The target is a GNAT-family acetyltransferase from Halapricum.

Target sequence: MEVTIRDAEPEDASSLDVLRAQALKMTFEDEYDRQTVGDLVATVDEELPNWIDDDRYLVAVAETEVTPVSYAVFDRKNGTILSIVTSPDYEREGFGSAILAHVETAANEHGHESLSAVAPRSALAFFEACGFETAGTAEWHGLPGVRLEKSI

Starting binder: RRRRRFSRRTRRIFRRLARRARRFLRRLLRRAEEFGDPELAFIARALLKAFDQATDPEQIERGLRIFLSFVVRYGEEIADLLEAEQ

In silico complex, binder last:
């Protein structure tokens, strides 16, 4: 399946919210009770429209001819991945790795020597497969999480 | 990426489908709020917003594809909410 990567536009925000909500539900519905997952899903990402409109941030969308399948938010100033989300329907297709590679290119172009992220523990295997190493513990949206770093 | 042009007939069909999808989502949202299902309520609100913001046929098509994926994925939970009685 072929994917293209482009910058998000303001009109994408609601569709990306749906993608995020679906991914959060599928990832956490077996780990946390319904109210906890509902609170996490119901968290309004009020910053996504602002990030799309601000050159400091890269908001990149990976899409097929049919639908968006992954997106990432990268803080160019700090070298930090603020979010990376892949559609549950397409997790085995490598789209998360593809959009992370896109972010790495942007980070290199901006002069960063490393990338950082805070992620839930359920995402650790994905980040490790992409070359990240744990750098400590942290909270991720009030849940247990890990701090991750990658030399690039 | 190549911008597609849709026939007048196709655009009319997309708008009709979007109106039906919005009506369905409003009912689903009401039921999700009534029965305390915040996950489905959030998704229904986000899809309604996506349809409200769609201004061209490609945006409407994208919304319809996401809507269908949602209905397929959550079919049993959606059916339970729509058929529940209080």
């Amino acid at each position: 399946m072929e994917v293209t990567i482009r910058d998000a536009e303001p009109e994408d925000a609601s569709s990306l919210d749906v993608l995020r909500a679906q991914a959060l539900k599928m990832t956490f519905e077996d780990e946390y009770d319904r109210q906890t997952v509902g609170d996490l899903v119901a968290t309004v990402d009020e910053e996504l429209p602002n990030w799309i409109d601000d050159d400091r941030y890269l908001v990149a969308v990976a899409e097929t001819e049919v639908t968006p399948v992954s997106y990432a938010v990268f803080d160019r100033k700090n070298g930090t991945i603020l979010s990376i989300v892949t559609s549950p329907d397409y997790e085995r297709e490598g789209f998360g790795s593809a959009i992370l590679a896109h972010v790495e290119t942007a980070a290199n172009e901006h002069g960063h020597e490393s990338l950082s992220a805070v992620a839930p523990r359920s995402a650790l295997a994905f980040f490790e497969a992409c070359g990240f190493e744990t750098a400590g513990t942290a909270e991720w949206h009030g849940l247990p999480g890990v701090r991750l770093e990658k030399s690039i | 990426r190549r911008r597609r042009r849709f026939s007048r007939r196709t655009r009319r069909i997309f708008r009709r489908l979007a109106r039906r999808a919005r009506r369905f989502l409003r009912r689903l949202l009401r039921r999700a709020e009534e029965f305390g299902d915040p996950e489905l309520a959030f998704i229904a609100r986000a899809l309604l917003k996506a349809f409200d913001q769609a201004t061209d046929p490609e945006q409407i098509e994208r919304g319809l594809r996401i809507f269908l994926s949602f209905v397929v994925r959550y079919g049993e939970e959606i059916a339970d909410l729509l058929e529940a009685e209080q």

All structures and binding effects here are computational predictions, with no experimental measurement behind them.

## Variant 1

The binder's Lys49 goes to Tyr and Phe70 to Tyr, and the variant comes out behind in the prediction. Neither it nor the starting design settles reliably on the target, so no contacts explain the difference. The starting design remains the parent.

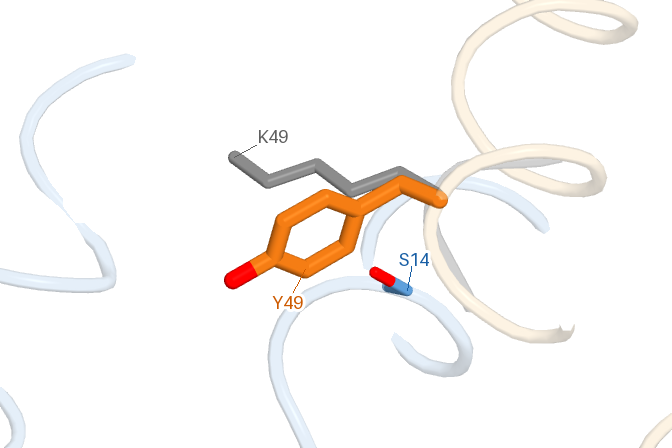
Lys49 to Tyr near target Ser14, with the old side chain gray, the new one orange and target residues blue. The close-ups each come from a single predicted structure, whose polar contacts are dashed; the text follows the consensus of the predictions, so the two can differ.

## Variant 2

With Arg4 to Lys, Phe42 to Leu and Glu77 to Val, predicted affinity falls. The binder's placement is still uncertain, so the loss cannot be traced to any contact. The replacements are dropped.

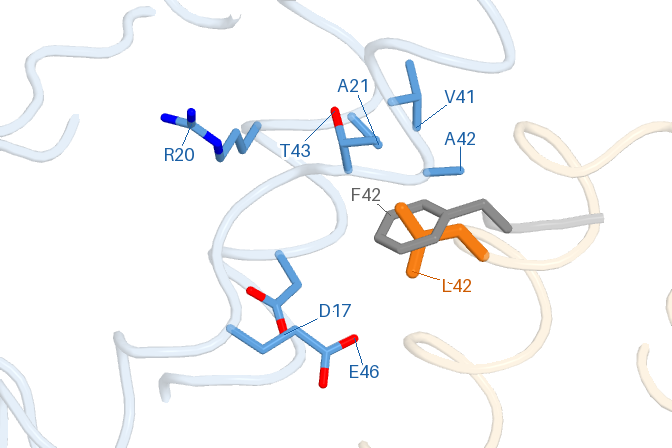
Phe42 to Leu, with target residues including Asp17, Ala21, Val41 and Ala42.

## Variant 3

Arg73 to His, in helix 3, makes the modelled interaction much stronger. The binder now takes a well-defined position. His73 rests against the target's Pro88 and Asp89 and hydrogen-bonds to Asp89, while its backbone hydrogen-bonds to target Lys25.

A compact ring that can hydrogen-bond probably fits this loop better than a long, flexible arginine, which would also bring positive charge near Lys25. This variant becomes the parent.

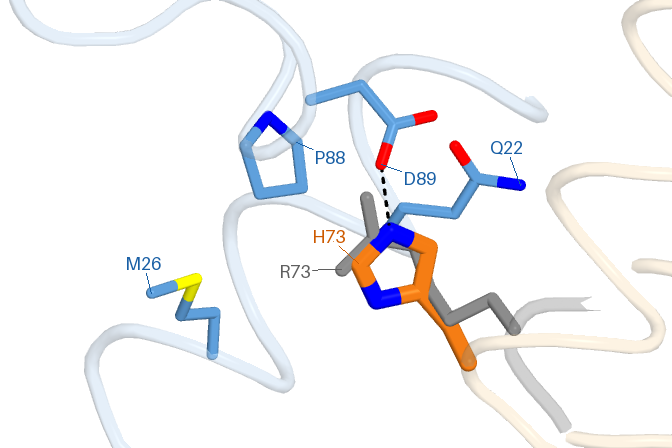
Arg73 to His, with target Gln22, Met26, Pro88 and Asp89.

## Variant 4

Helix 3 takes Glu61 to Met, Arg62 to Ile and Phe70 to His. Predicted affinity falls sharply, and the defined binding position is lost. In the parent, Arg62 lies against target Pro68, while Glu61 and Phe70 only graze target Val66 and Gln22. Such light contacts hardly explain the collapse; Phe70 may also support the binder's fold. None of the replacements is kept.

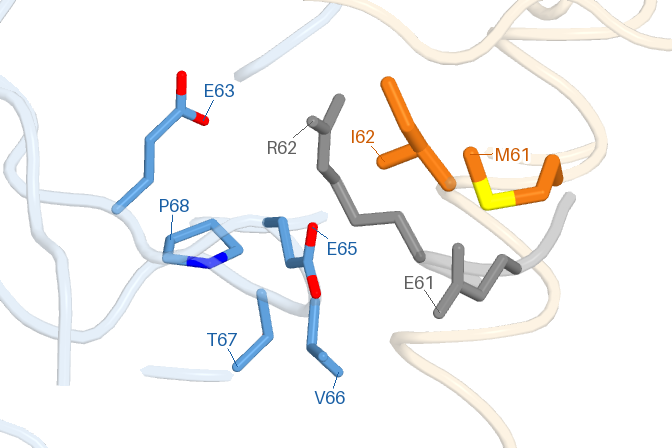
Arg62 to Ile and Glu61 to Met, with target Glu63, Val66 and Pro68.

## Variant 5

The modelled interface deteriorates with Arg4 to Phe and Glu77 to Asp. Arg4 brushes target Glu65 and Val66, whereas Phe4 finds no lasting partner. Asp77, in helix 3, keeps the salt bridge to target Lys25, adds one to Arg34 and no longer sits close to the like-charged Glu29.

That looks favorable, but the binder's His73 loses its backbone hydrogen bond to Lys25. The contacts give no clear cause, and the parent stays.

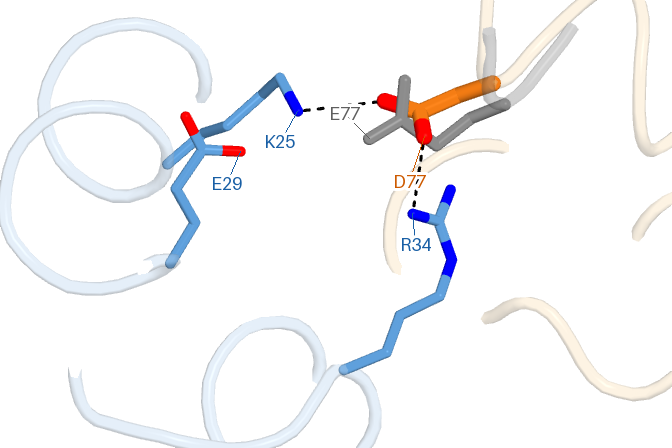
Glu77 to Asp, with target Lys25, Glu29 and Arg34.

## Variant 6

Glu39 to Tyr, Leu40 to Asp and Arg65 to Met leave predicted affinity about level. In helix 2, Tyr39 gives up the salt bridge to target Arg34 and lies against Ala21, Lys25 and Val41, while Asp40 takes over the pairing with Arg34. Met65 touches target Val66 as the arginine does.

The binder's His73 and Tyr74 lose hydrogen bonds to target Lys25 and Ala21, respectively. Gains and losses seem to cancel, and the parent is unchanged.

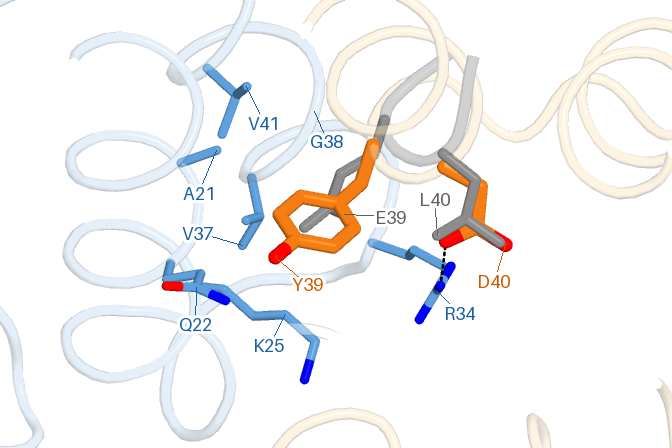
Glu39 to Tyr and Leu40 to Asp, with target Ala21, Lys25, Arg34 and Val41.

## Variant 7

This variant combines Glu39 to Ser, Ile66 to Thr and Tyr74 to Gln, and draws even with the parent in the prediction. Target Arg34 loses its salt bridges to binder positions 37 and 39. Thr66 keeps target Ser15 and Val18 but not Pro68, and Gln74 lacks the tyrosine's hydrogen bond to the target's Ala21 backbone.

New contacts from the binder's Pro38 and Phe42, to target Gly38 and Ala21, may compensate. Nothing is carried forward.

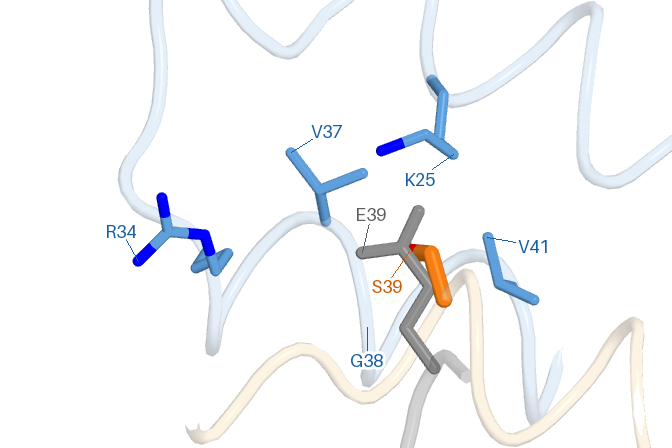
Glu39 to Ser, with target Lys25, Arg34, Gly38 and Val41.

## Variant 8

Val72 to Arg makes no real difference to the modelled interaction. The valine, in helix 3, has no lasting contact with the target; the arginine reaches Asp89 and forms a salt bridge. An exposed ion pair may only just repay the cost of shedding water and fixing a long side chain. Val72 stays.

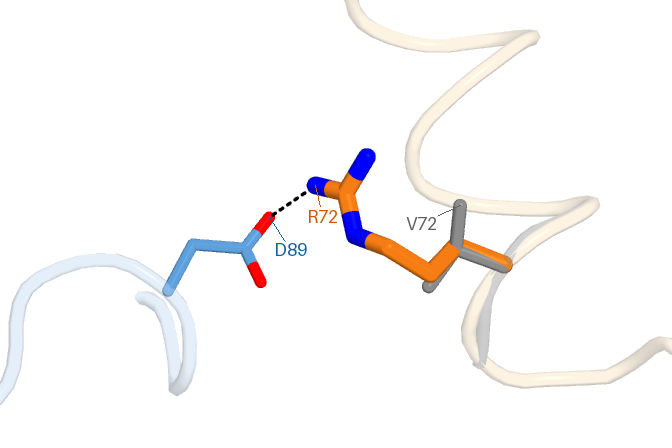
Val72 to Arg, with target Asp89.

## Variant 9

When Tyr74 goes to Phe, the modelled interaction gets weaker. The ring still lies against target Gln22 and Lys25, but without the hydroxyl it cannot hydrogen-bond to the Ala21 backbone. The binder's Lys49 also loses touch with target Ser14.

A polar tip seems useful here, though the bond itself may be dispensable: variants 6 and 7 lose it without penalty while keeping a polar residue. Tyr74 is retained.

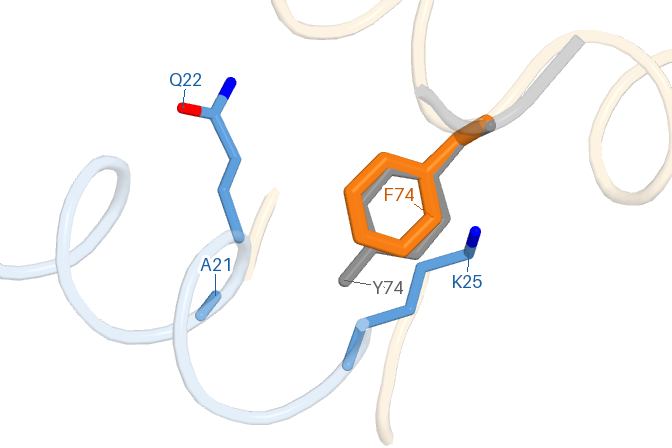
Tyr74 to Phe, with target Ala21, Gln22 and Lys25.

## Variant 10

Gln53 to Asn, Phe70 to Gln and Tyr74 to Ser put the variant far behind in the prediction. The binder no longer docks in a dependable way. The replacements shorten the side chain touching target Glu11 and remove the aromatic rings beside Gln22.

As in variant 4, a polar residue at 70 accompanies the collapse, though neither variant isolates it. The parent stands.

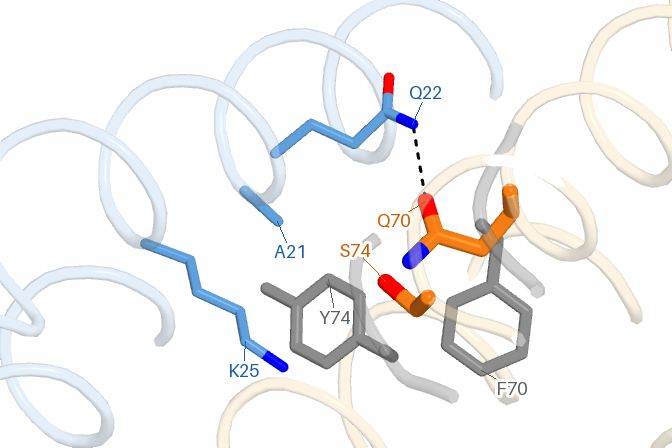
Tyr74 to Ser and Phe70 to Gln, with target Ala21, Gln22 and Lys25.

## Variant 11

Helix 2 receives Ala50 to Ile and Gln53 to Glu, and predicted affinity rises. Where alanine only skims target Ser14 and Ser15, isoleucine sits firmly against them. Glu53 makes less contact with target Glu11 than the glutamine does, as might be expected of like charges.

Filling the space beside the small serines is a plausible source of the gain, but the replacements are not tested separately. Both enter the new parent.

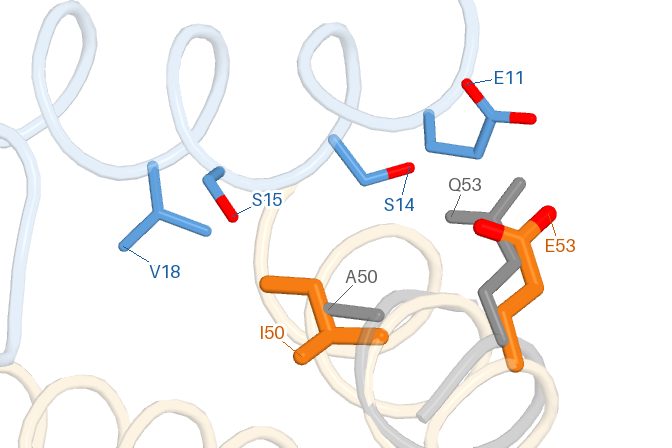
Ala50 to Ile and Gln53 to Glu, with target Glu11, Ser14, Ser15 and Val18.

## Variant 12

Glu61 to Phe together with Tyr74 to Phe comes out behind in the prediction. Phe61 makes fuller contact with target Val66, while Phe74 again lacks the hydrogen bond to the target's Ala21 backbone. Given variant 9, the missing hydroxyl is the likelier cause. Neither replacement is kept.

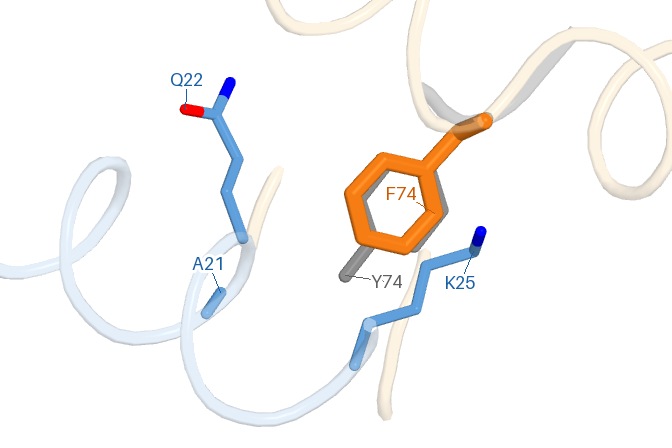
Tyr74 to Phe, with target Ala21, Gln22 and Lys25.

## Variant 13

With Leu40 to Asp, Ile50 to Leu and Ile66 to Arg, the modelled interface deteriorates badly. Asp40 pairs with target Lys25, and Leu50 keeps the contacts with Ser14 and Ser15. Arg66 extends past target Val18 to Leu19 and hydrogen-bonds to Thr67 and the Pro68 backbone.

Meanwhile the binder's Ile43 loses target Val18, and Glu39 shifts from Gly38 and Val41 to Lys25. A bulky charge on the hydrophobic patch may displace helix 2, though the other replacements could contribute. The parent is kept.

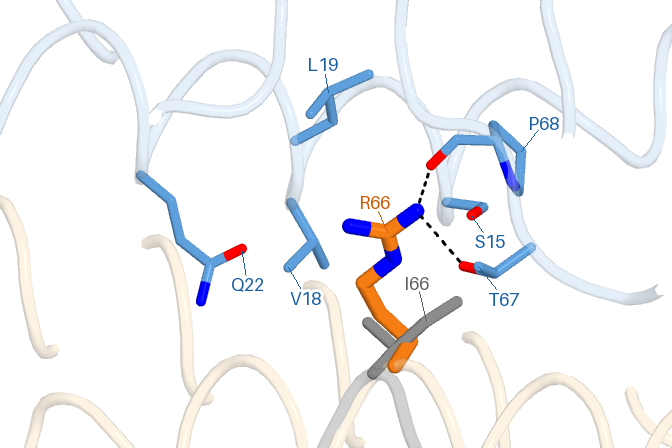
Ile66 to Arg, with target Val18, Leu19, Thr67 and Pro68.

## Variant 14

The modelled interaction gets stronger with Pro38 to Lys, Arg62 to Met and Arg65 to His. Unlike the proline, Lys38 engages the target, touching Gly38 and forming a salt bridge with Asp39. Met62 gives up a salt bridge to target Glu63 but removes a positive charge near Arg6, and lies against Ser15 as well as Pro68. His65 keeps target Val66 and Thr67 and adds a hydrogen bond to Tyr90.

The binder's Phe42 also gains contact with target Ala21 and Ala42. Any of these could help, and all three replacements pass into the new parent.

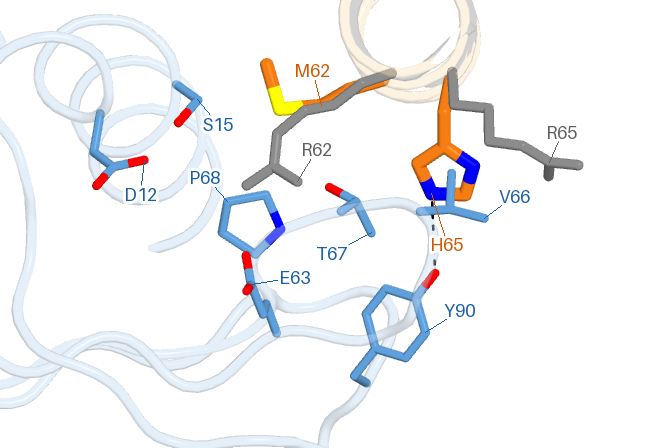
Arg62 to Met and Arg65 to His, with target Ser15, Glu63, Pro68 and Tyr90.

## Variant 15

Predicted affinity holds roughly steady after Leu40 to Pro and Glu77 to Arg. Pro40 loses a faint contact with target Arg34. Arg77 forfeits the salt bridge to target Lys25 and trades a like-charged neighbor, Glu29, for another, Arg34. The binder's Asp37 and Glu39 also stop pairing with Arg34, so these salt bridges appear to add little. The parent stays.

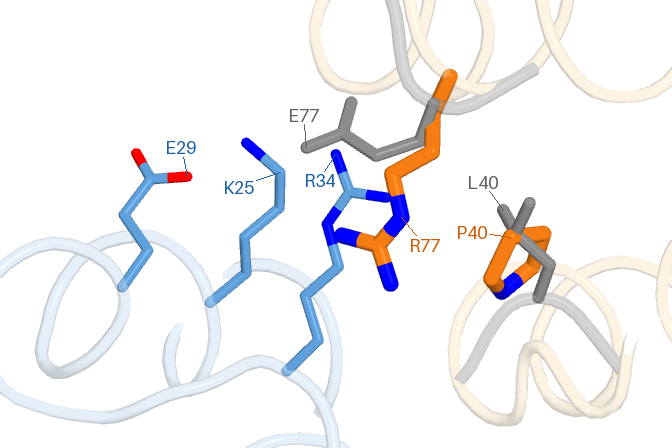
Glu77 to Arg and Leu40 to Pro, with target Lys25, Glu29 and Arg34.

## Variant 16

Arg22 to Lys, in helix 1, leaves the modelled interface essentially as good as the parent's. Neither side chain has a stable target contact, and the charge is conserved. The binder's Leu47 slips off target Val18 at no evident cost. The replacement is not adopted.

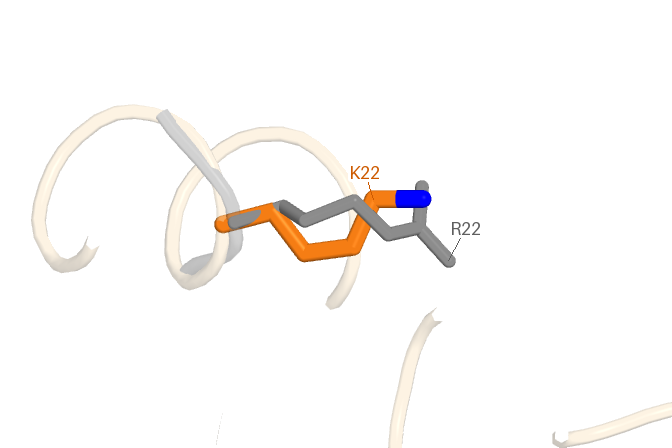
Arg22 to Lys, with no target residue close enough to be drawn.

## Variant 17

Arg4 to Phe, Ser69 to Thr and Val72 to Arg come out level in the prediction. Position 4 stays clear of the target. Thr69 loses the serine's hydrogen bonds to target Gln22 and Asp89, and the binder's His65 loses its bond to target Tyr90. Arg72 again pairs with Asp89, perhaps offsetting these losses. The parent is unchanged.

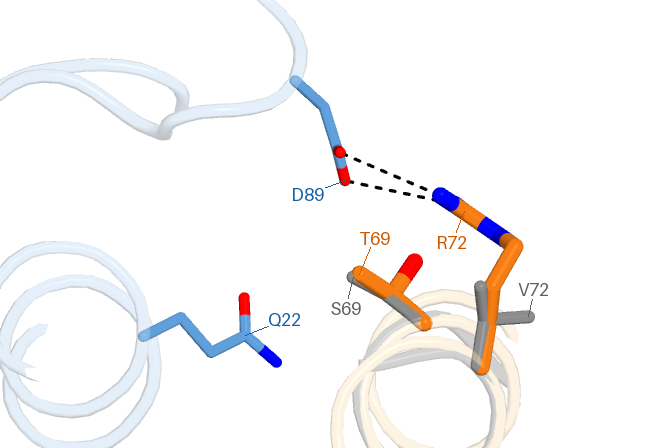
Ser69 to Thr and Val72 to Arg, with target Gln22 and Asp89.

## Variant 18

With Asp37 to Asn, Glu61 to Gln and Glu77 to Leu, predicted affinity scarcely moves. Asn37 loses the salt bridge to target Arg34, and Gln61 still touches Val66. Leu77 lies along target Lys25 and Arg34 without pairing with either. These acidic groups again look dispensable, and the parent is retained.

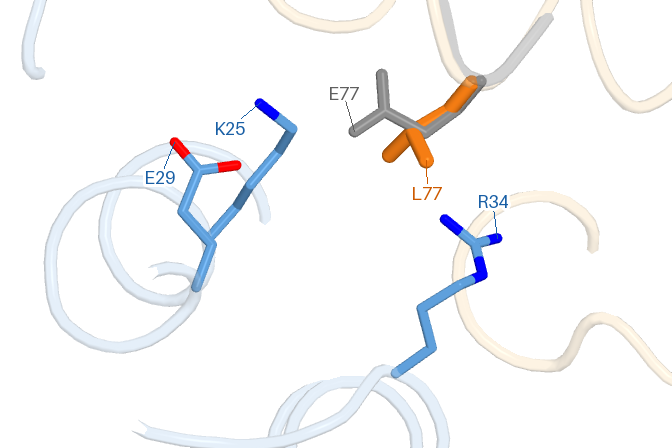
Glu77 to Leu, with target Lys25, Glu29 and Arg34.

## What the predictions favor

The best design is variant 14, which is far ahead of the start in predicted affinity and has a well-defined modelled interface. It carries Pro38 to Lys, Ala50 to Ile, Gln53 to Glu, Arg62 to Met, Arg65 to His and Arg73 to His.

Final binder: RRRRRFSRRTRRIFRRLARRARRFLRRLLRRAEEFGDKELAFIARALLKIFDEATDPEQIEMGLHIFLSFVVHYGEEIADLLEAEQ

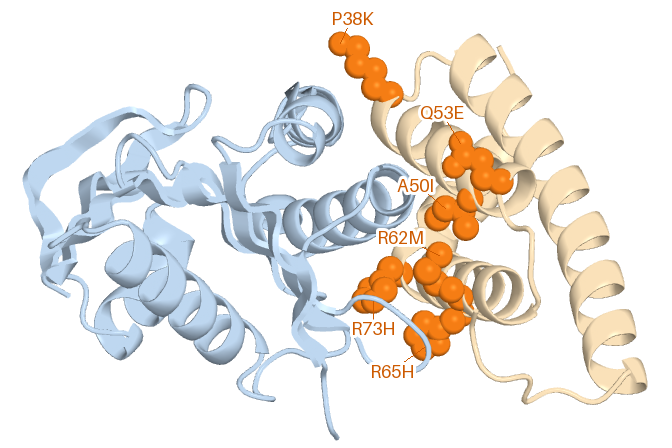
The final complex, with the target pale blue, the binder pale orange and side chains that differ from the start as orange spheres.

The predictions favor a hydrophobic face on helices 2 and 3. The binder's Phe42, Ile43, Leu47, Ile50, Met62 and Ile66 cover the target helix from Ser14 to Ala21 and reach Val41, Ala42 and Pro68.

Beside that face, they favor compact hydrogen-bonding side chains. His73, against target Pro88 and Asp89, is the only replacement shown to help by itself. The binder's Ser69 bonds to target Gln22 and Asp89, and His65 to Tyr90. Position 74, beside target Lys25, prefers tyrosine to phenylalanine.

Charged residues at the rim seem more negotiable. Lys38, which pairs with target Asp39, arrives as part of a gain, but salt bridges from binder positions 37, 39, 72 and 77 show no clear predicted benefit.

The predictions argue against arginine at 73 and phenylalanine at 74. Arginine at 66 and polar residues at 70 also look risky, although both appear only alongside other replacements.